The target is an antitoxin Xre/MbcA/ParS toxin-binding domain-containing protein from Acinetobacter.

Target sequence: MDRSVILAKAVLKTGAILGIELDQLARVLGVDYTTILQLTALNPDSKQGEHAIILIRIFRLLYELNGGDMQWIRLYMNSPNHSTGGIPLQQIQQEIGLIKVLESLERISPK

Starting minibinder sequence: SAEEELERALRRLREEYREARNEADPEDREMIKKAGGLLFFIAQVEPGEAALRLARAFIRVLEGASEKYRRLKEAAEEFAEALRRYLEARRQ

Structure prediction before any mutation:
């Protein structure tokens, strides 16, 4: 399977798992709503592909931290966060916030 | 103040978690991991209803745990109470 097809499938699945609405996912990736509805492939080297890779990594880090309990992962995404300075779900819809959320998760190890 | 009490309670909860993780029996490893993930989220989110839901979930993960984890359970209950007091103080 082409890597661009794999990435598109993975980010759509990640968005669904995290409870991200399709219009929000479009803003995360930097694409139109109509593009997200028809997304079958996503170039890993594009800006949009880089955003998808970051979102998938954010999910993996959250999953590892709490053993895959999606209720708490979704609560994290939707709650004001003093480490990231905002609500992660809102922050990831802009590039600066997407990177800030990733960096917050990579900096902190489980205790 | 309520804020200072909350900060102390969180610090104690983190300390008791570290001790429990270091002393945990192998069969309790999954429980300790779940508790650790919840504690990470507690420390990240702003004090509020989400933090309180996470604290209650943390306490629930430890329900039925052996007596060796009693100090951790007590620290979690104290944190949840300090958080309730903090939230009540902010409404005024």
């Amino acid at each position: 399977m082409d890597r661009s097809v794999i990435l598109a499938k993975a980010v759509l699945k990640t968005g669904a798992i995290l409870g991200i609405e399709l219009d929000q996912l479009a803003r995360v990736l930097g694409v139109d709503y109509t593009t997200i509805l028809q997304l079958t492939a996503l170039n890993p080297d594009s800006k949009q592909g880089e955003h998808a890779i970051i979102l998938i990594r954010i999910f993996r880090l959250l999953y590892e931290l709490n053993g895959g309990d999606m209720q708490w992962i979704r609560l994290y995404m939707n709650s004001p966060n003093h480490s990231t300075g905002g609500i992660p779900l809102q922050q990831i819809q802009q590039e600066i916030g997407l990177i800030k959320v990733l960096e917050s998760l990579e900096r902190i190890s489980p205790k | 103040s309520a804020e200072e009490e909350l900060e102390r309670a969180l610090r104690r909860l983190r300390e008791e978690y570290r001790e429990a993780r270091n002393e945990a029996d192998p069969e309790d490893r999954e429980m300790i991991k779940k508790a650790g993930g919840l504690l990470f989220f507690i420390a990240q989110v702003e004090p509020g209803e989400a933090a309180l839901r996470l604290a209650r979930a943390f306490i629930r993960v430890l329900e039925g745990a052996s007596e060796k984890y009693r100090r951790l359970k007590e620290a979690a209950e104290e944190f949840a109470e300090a958080l309730r007091r903090y939230l009540e103080a902010r409404r005024q």

Every structure and outcome described here reflects a computational prediction of the interface, and none is a laboratory measurement.

The first design introduces F40I into helix 2 of the binder, and the modelled interface improves greatly. The original phenylalanine lies against target L65 and L105, whereas the isoleucine keeps L65 and exchanges L105 for I108. Nearby, binder Q44 gains a hydrogen bond to target Y76 and a contact with I108. A compact, branched side chain may fit this aliphatic surface better than a flat ring does, allowing the glutamine to settle more closely. This design becomes the incumbent, and F40I is carried forward.

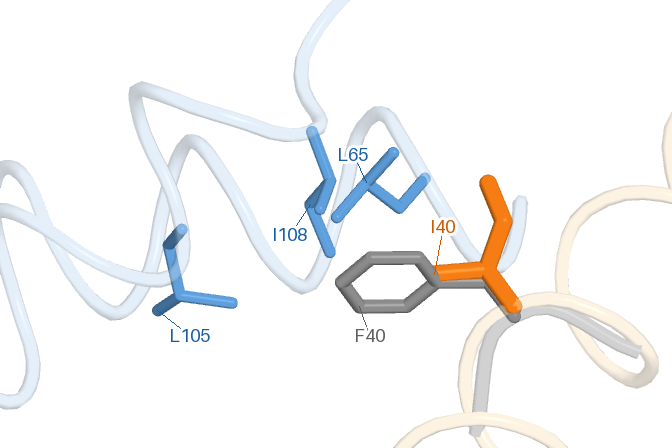
F40I is shown with target L65, L105 and I108, the old side chain in gray, the new one in orange and the target's residues in blue. The close-ups each come from a single predicted structure, whose polar contacts are dashed; the description keeps to bonds found in a majority of the models.

Q44R, also in helix 2, is predicted to destabilize the complex severely. In the incumbent, Q44 hydrogen-bonds to target Y76, S83 and S104, makes backbone hydrogen bonds with H82, and rests against S83 and I108. With arginine, no reliable binding arrangement emerges. A glutamine amide can both donate and accept hydrogen bonds, and the longer, charged arginine side chain, which only donates, is probably ill suited to this cluster of hydroxyl groups.

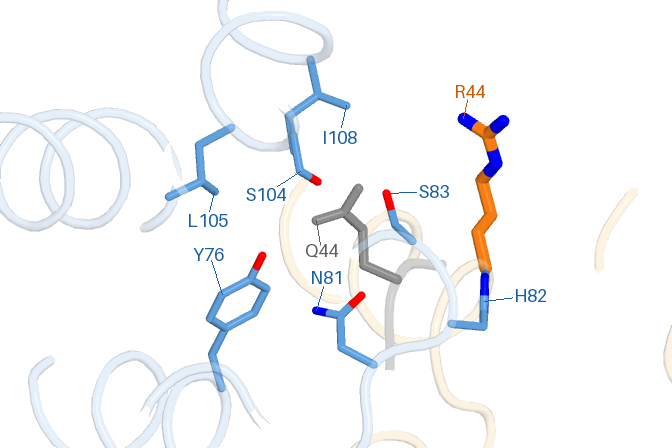
Q44R is overlaid on the incumbent's pose, near target Y76, H82, S83 and S104.

The combination Q44R+A80V is likewise expected to be a much weaker binder than the incumbent. Binder A80, in helix 4, has no persistent contact with the target, and the position of the mutant on the target remains uncertain. Since Q44R is damaging alone, the result shows only that valine does not compensate for the loss of the glutamine.

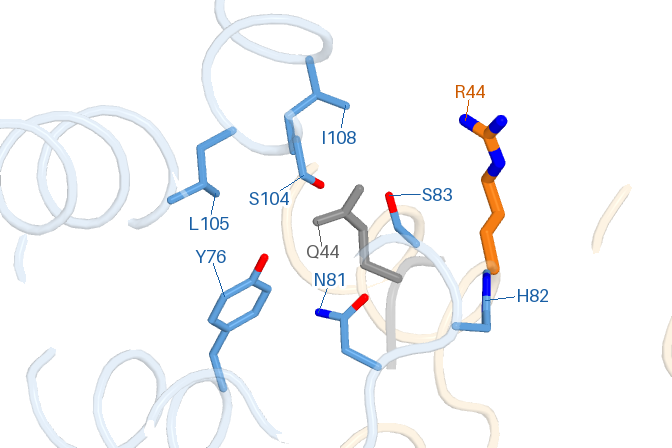
Q44R from the double mutant is laid onto the incumbent's pose beside target Y76, H82, S83 and I108.

With V45Y+L54W, the modelled interface deteriorates sharply. Binder V45, in the loop after helix 2, contacts target S79, while L54 in helix 3 sits against target W72 and L75. Both mutations replace an aliphatic side chain with a much larger aromatic one, and the model no longer places the binder with any certainty. Crowding is conceivable, but the loss cannot be assigned to either position.

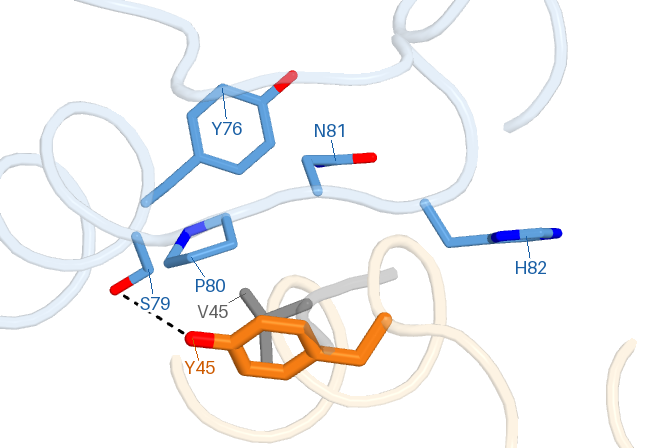
V45Y appears alongside target Y76, S79, P80 and N81.

The loop mutation E46D is predicted to be strongly deleterious. Binder E46 forms a main-chain hydrogen bond with target P80 and lies along P80, N81 and H82, but the aspartate variant has no well-defined binding mode. The charge is conserved and the side chain is only one methylene shorter, so a negative charge is evidently insufficient. Glutamate's reach, or the backbone shape it favors, may be what keeps the two loops together.

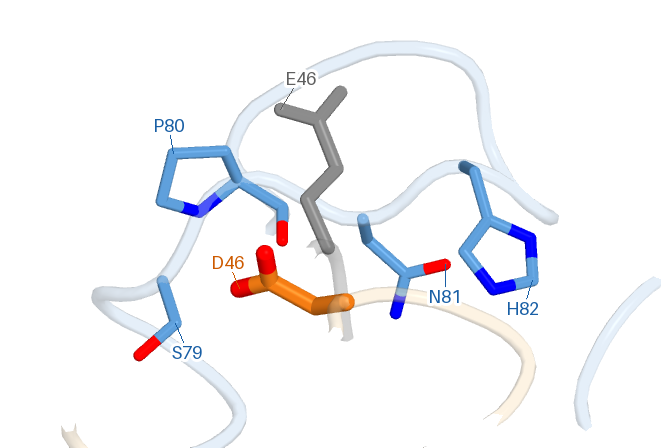
E46D is superimposed on the incumbent's pose at target P80, N81 and H82.

V45A is expected to weaken binding considerably. It trims the side chain that touches target S79, and the resulting complex cannot be modelled reliably. So modest a contact does not readily explain so large a loss. One possibility is that the β-branched valine restrains the binder's backbone between Q44 and E46, both of which hydrogen-bond to the target's loop.

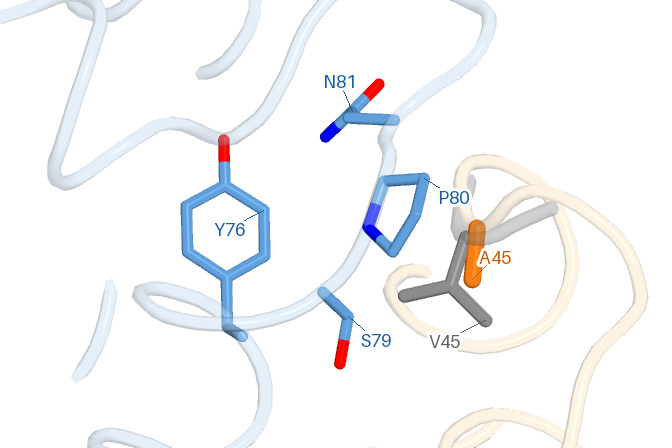
The site of V45A is drawn with target Y76, S79, P80 and N81.

The next design carries Q44N, which is predicted to destabilize the complex markedly. Asparagine retains the amide that glutamine offers to target Y76, S83 and S104, but holds it closer to the backbone, and no convincing docked structure is obtained. Taken with Q44R, this suggests that the site needs both the right polar group and the right length to deliver it.

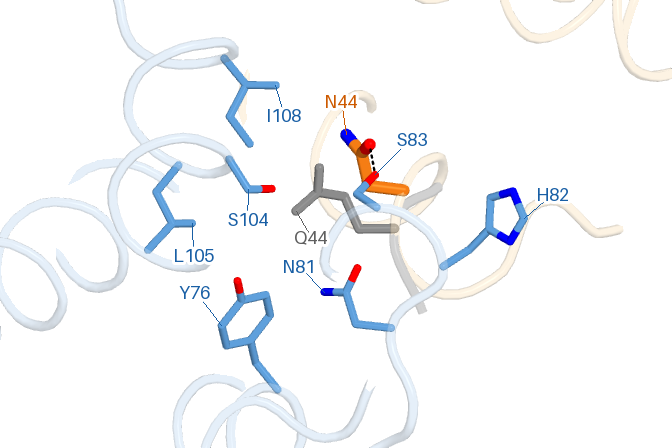
Q44N is shown among target Y76, H82, S83, S104 and I108.

For G37I+E46H, the prediction is a much weaker binder. Binder G37, in helix 2, only grazes target L65 and N66, and isoleucine adds considerable bulk there. Histidine meanwhile replaces the glutamate that lies along target P80, N81 and H82. The model finds no dependable placement for the binder, and this design alone cannot separate the effects of the two mutations.

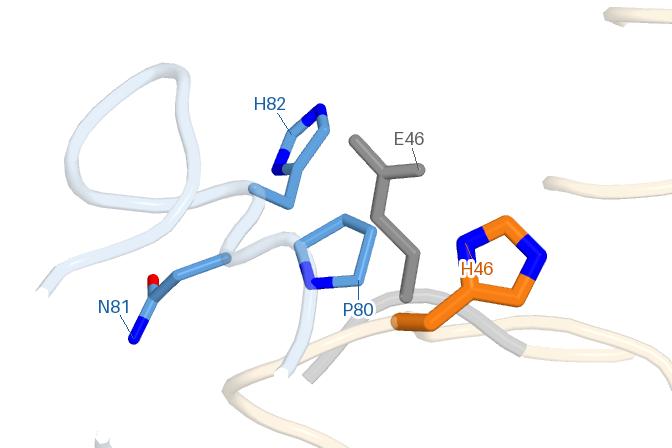
E46H from the double mutant is pictured beside target P80, N81 and H82.

L54F, in helix 3, causes a steep deterioration of the modelled interface. The incumbent's leucine meets target W72 and L75, whereas the phenylalanine variant yields no trustworthy arrangement from which to read new contacts. An aromatic ring is chemically reasonable beside tryptophan and leucine, so the contacts do not explain the result, which applies to this particular sequence background.

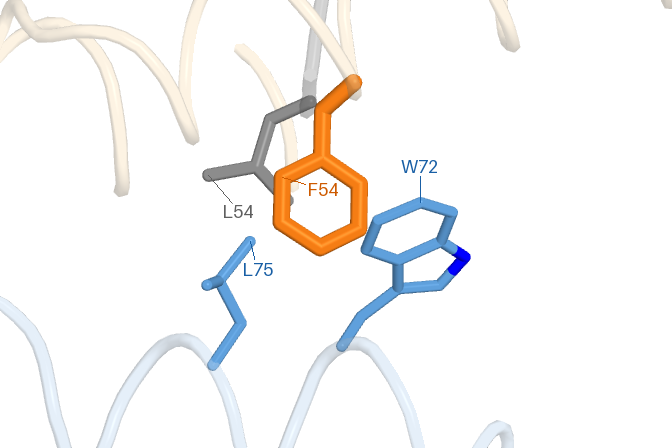
L54F is laid onto the incumbent's pose next to target W72 and L75.

F41K is predicted to be highly deleterious. Binder F41, in helix 2, nestles among target L62, N66, W72, I73 and Y76. Lysine keeps only the W72 contact, and the binder adopts a different pose. This largely hydrophobic pocket probably disfavors a charged amine, which is costly to remove from water, and a slender chain cannot replace the broad face of the ring.

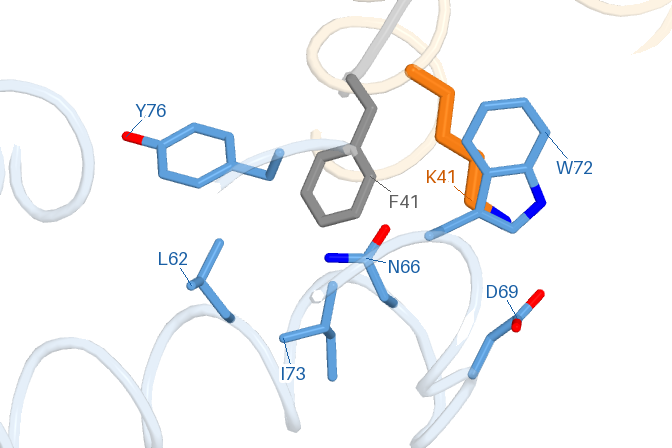
F41K is drawn with target L62, N66, D69, W72, I73 and Y76.

Introducing L38Y into helix 2 is expected to give a far weaker binder. The leucine lies against target W72, and with tyrosine the binder's position becomes uncertain. The longer, more rigid side chain or its hydroxyl group may be hard to accommodate beside the indole, although there are no reliable new contacts to confirm this.

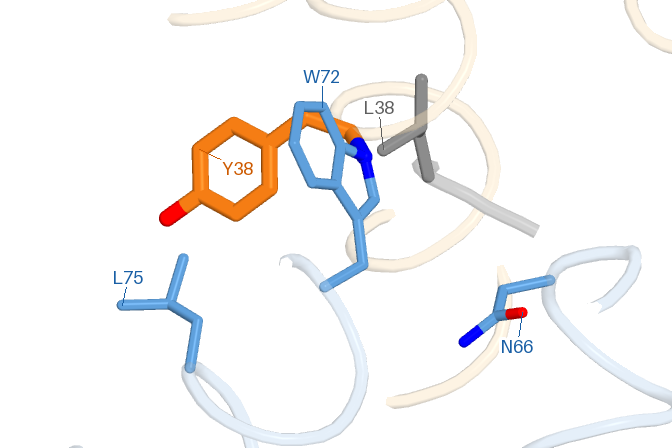
L38Y is shown near target N66, W72 and L75.

E46H on its own is predicted to destabilize the complex substantially. The glutamate's contacts with target P80, N81 and H82 give way to a poorly determined interface. This mutation is therefore enough to account for the outcome of G37I+E46H, leaving the effect of G37I unknown. Histidine and aspartate differ in charge, but both branch closer to the backbone than glutamate, which is consistent with a need for its length and flexibility.

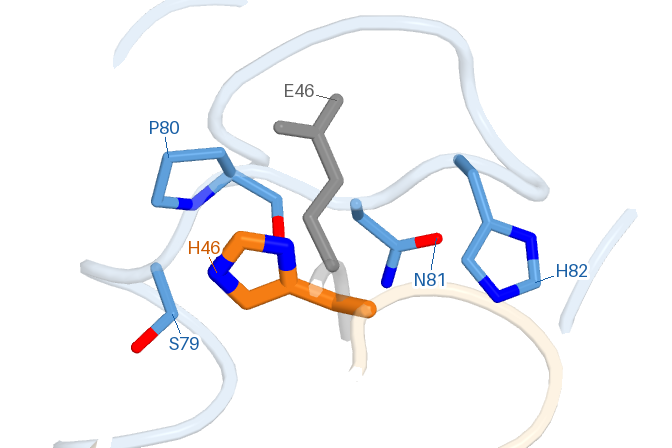
E46H is overlaid on the incumbent's pose alongside target S79, P80, N81 and H82.

Under F41I+A50K, the modelled interface again deteriorates greatly. The first mutation removes the ring from the pocket around target W72 and Y76, and the second puts a long, charged side chain where binder A50, in helix 3, meets target L75. No clear binding mode results. Either could disturb the hydrophobic packing, and their contributions cannot be distinguished.

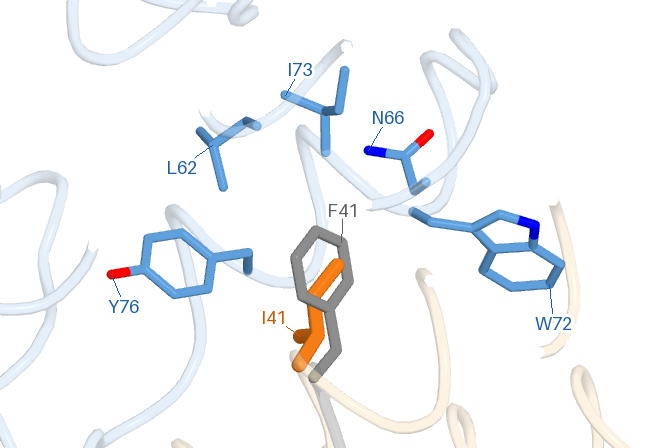
F41I is pictured with target L62, N66, W72, I73 and Y76.

A50F proves strongly deleterious in the prediction. Alanine contacts target L75 with only a methyl group, and the phenylalanine variant cannot be positioned dependably. Since the replacement is also hydrophobic, size is the likelier difficulty. Helix 3 may pass too close to the target here to admit a large side chain, which would also fit the result for the design containing A50K.

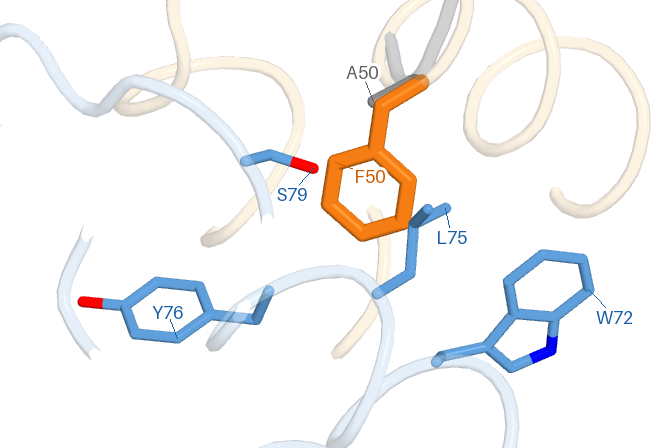
A50F is superimposed on the incumbent's pose near target W72, L75, Y76 and S79.

The conservative mutation F41L is expected to reduce affinity sharply. Where phenylalanine sits firmly among target L62, N66, W72, I73 and Y76, leucine merely brushes L62, N66, W72 and Y76 and no longer reaches I73. Binder Q44 also loses its hydrogen bond to Y76. Hydrophobicity alone thus seems inadequate: the ring probably fills the pocket and helps maintain the geometry of the neighboring polar contacts.

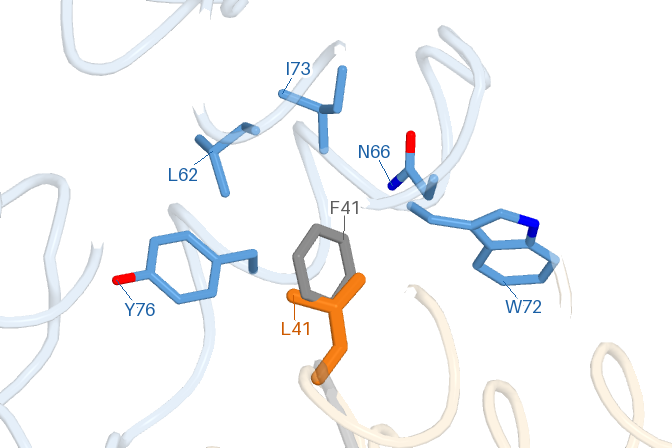
F41L is shown among target L62, N66, W72, I73 and Y76.

A43E+L54F is predicted to stabilize the complex greatly. In helix 2, E43 preserves the backbone hydrogen bond that alanine makes to target H82. In helix 3, F54 keeps the leucine's contacts with target W72 and L75 and extends to Y76, plausibly adding favorable aromatic packing. Yet L54F alone is strongly deleterious against the same incumbent, so its predicted value depends on A43E. The contacts do not explain this dependence, since the glutamate gains no new partner, and A43E is not tested alone. Both mutations are carried forward in the new incumbent.

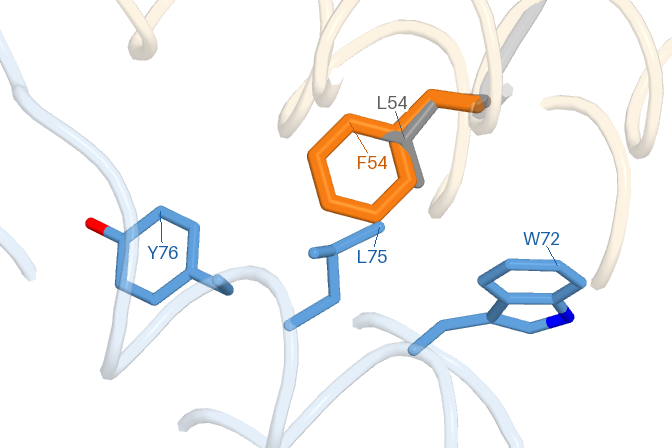
L54F from the double mutant is drawn with target W72, L75 and Y76.

Relative to this incumbent, K33R+F41A is expected to be a much weaker binder. In helix 2, K33 makes only glancing contact with target E64, L65 and G67, and the arginine gains a hydrogen bond to the E64 backbone. Alanine at position 41, however, touches only target W72. Elsewhere, binder Q44 loses contact with target I108, and binder A57 with W72. The mutations are not separated, but the other results at position 41 suggest that emptying the pocket outweighs any benefit of the added hydrogen bond.

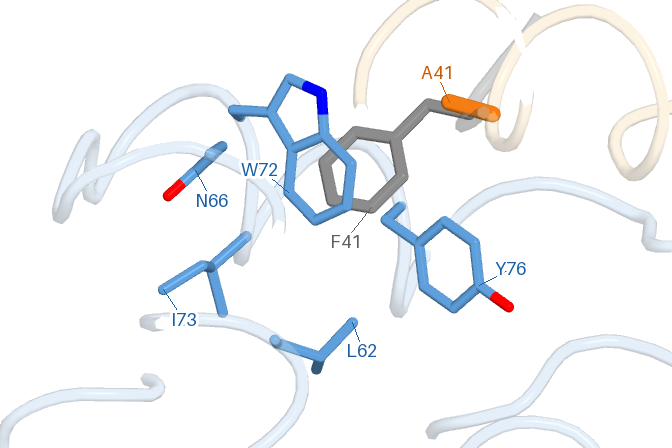
F41A appears with target L62, N66, W72, I73 and Y76.

The best design overall is therefore F40I+A43E+L54F. Its interface is modelled with confidence, and it is predicted to bind far more strongly than the starting minibinder.

Final sequence: SAEEELERALRRLREEYREARNEADPEDREMIKKAGGLLIFIEQVEPGEAALRFARAFIRVLEGASEKYRRLKEAAEEFAEALRRYLEARRQ

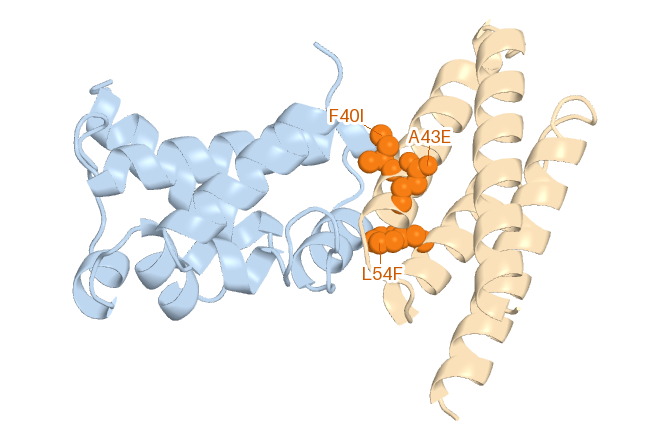
The whole final complex is shown with the target in pale blue, the binder in pale orange and the side chains that differ from the start as orange spheres.

For this target, the predictions favor a hydrophobic core coupled to precisely placed hydrogen bonds. Binder F41 fills the pocket formed by target L62, N66, W72, I73 and Y76, and every design that replaces it fares much worse. Around it, the preferred residues are leucine at position 38 against target W72, isoleucine at 40 against I108, and a small alanine at 50 against L75. Binder R53 and A57 add packing on target L75 and W72, respectively, although neither is varied. Phenylalanine at 54 reaches target W72, L75 and Y76, but is favored only in combination with glutamate at 43.

On the polar side, the predictions favor glutamine at position 44 to engage target Y76, H82, S83 and S104, followed by valine at 45 and glutamate at 46 along the target loop from S79 to H82. They argue against charged or smaller side chains at 41, large ones at 50, tyrosine at 38, and even apparently conservative shortening at 44, 45 or 46.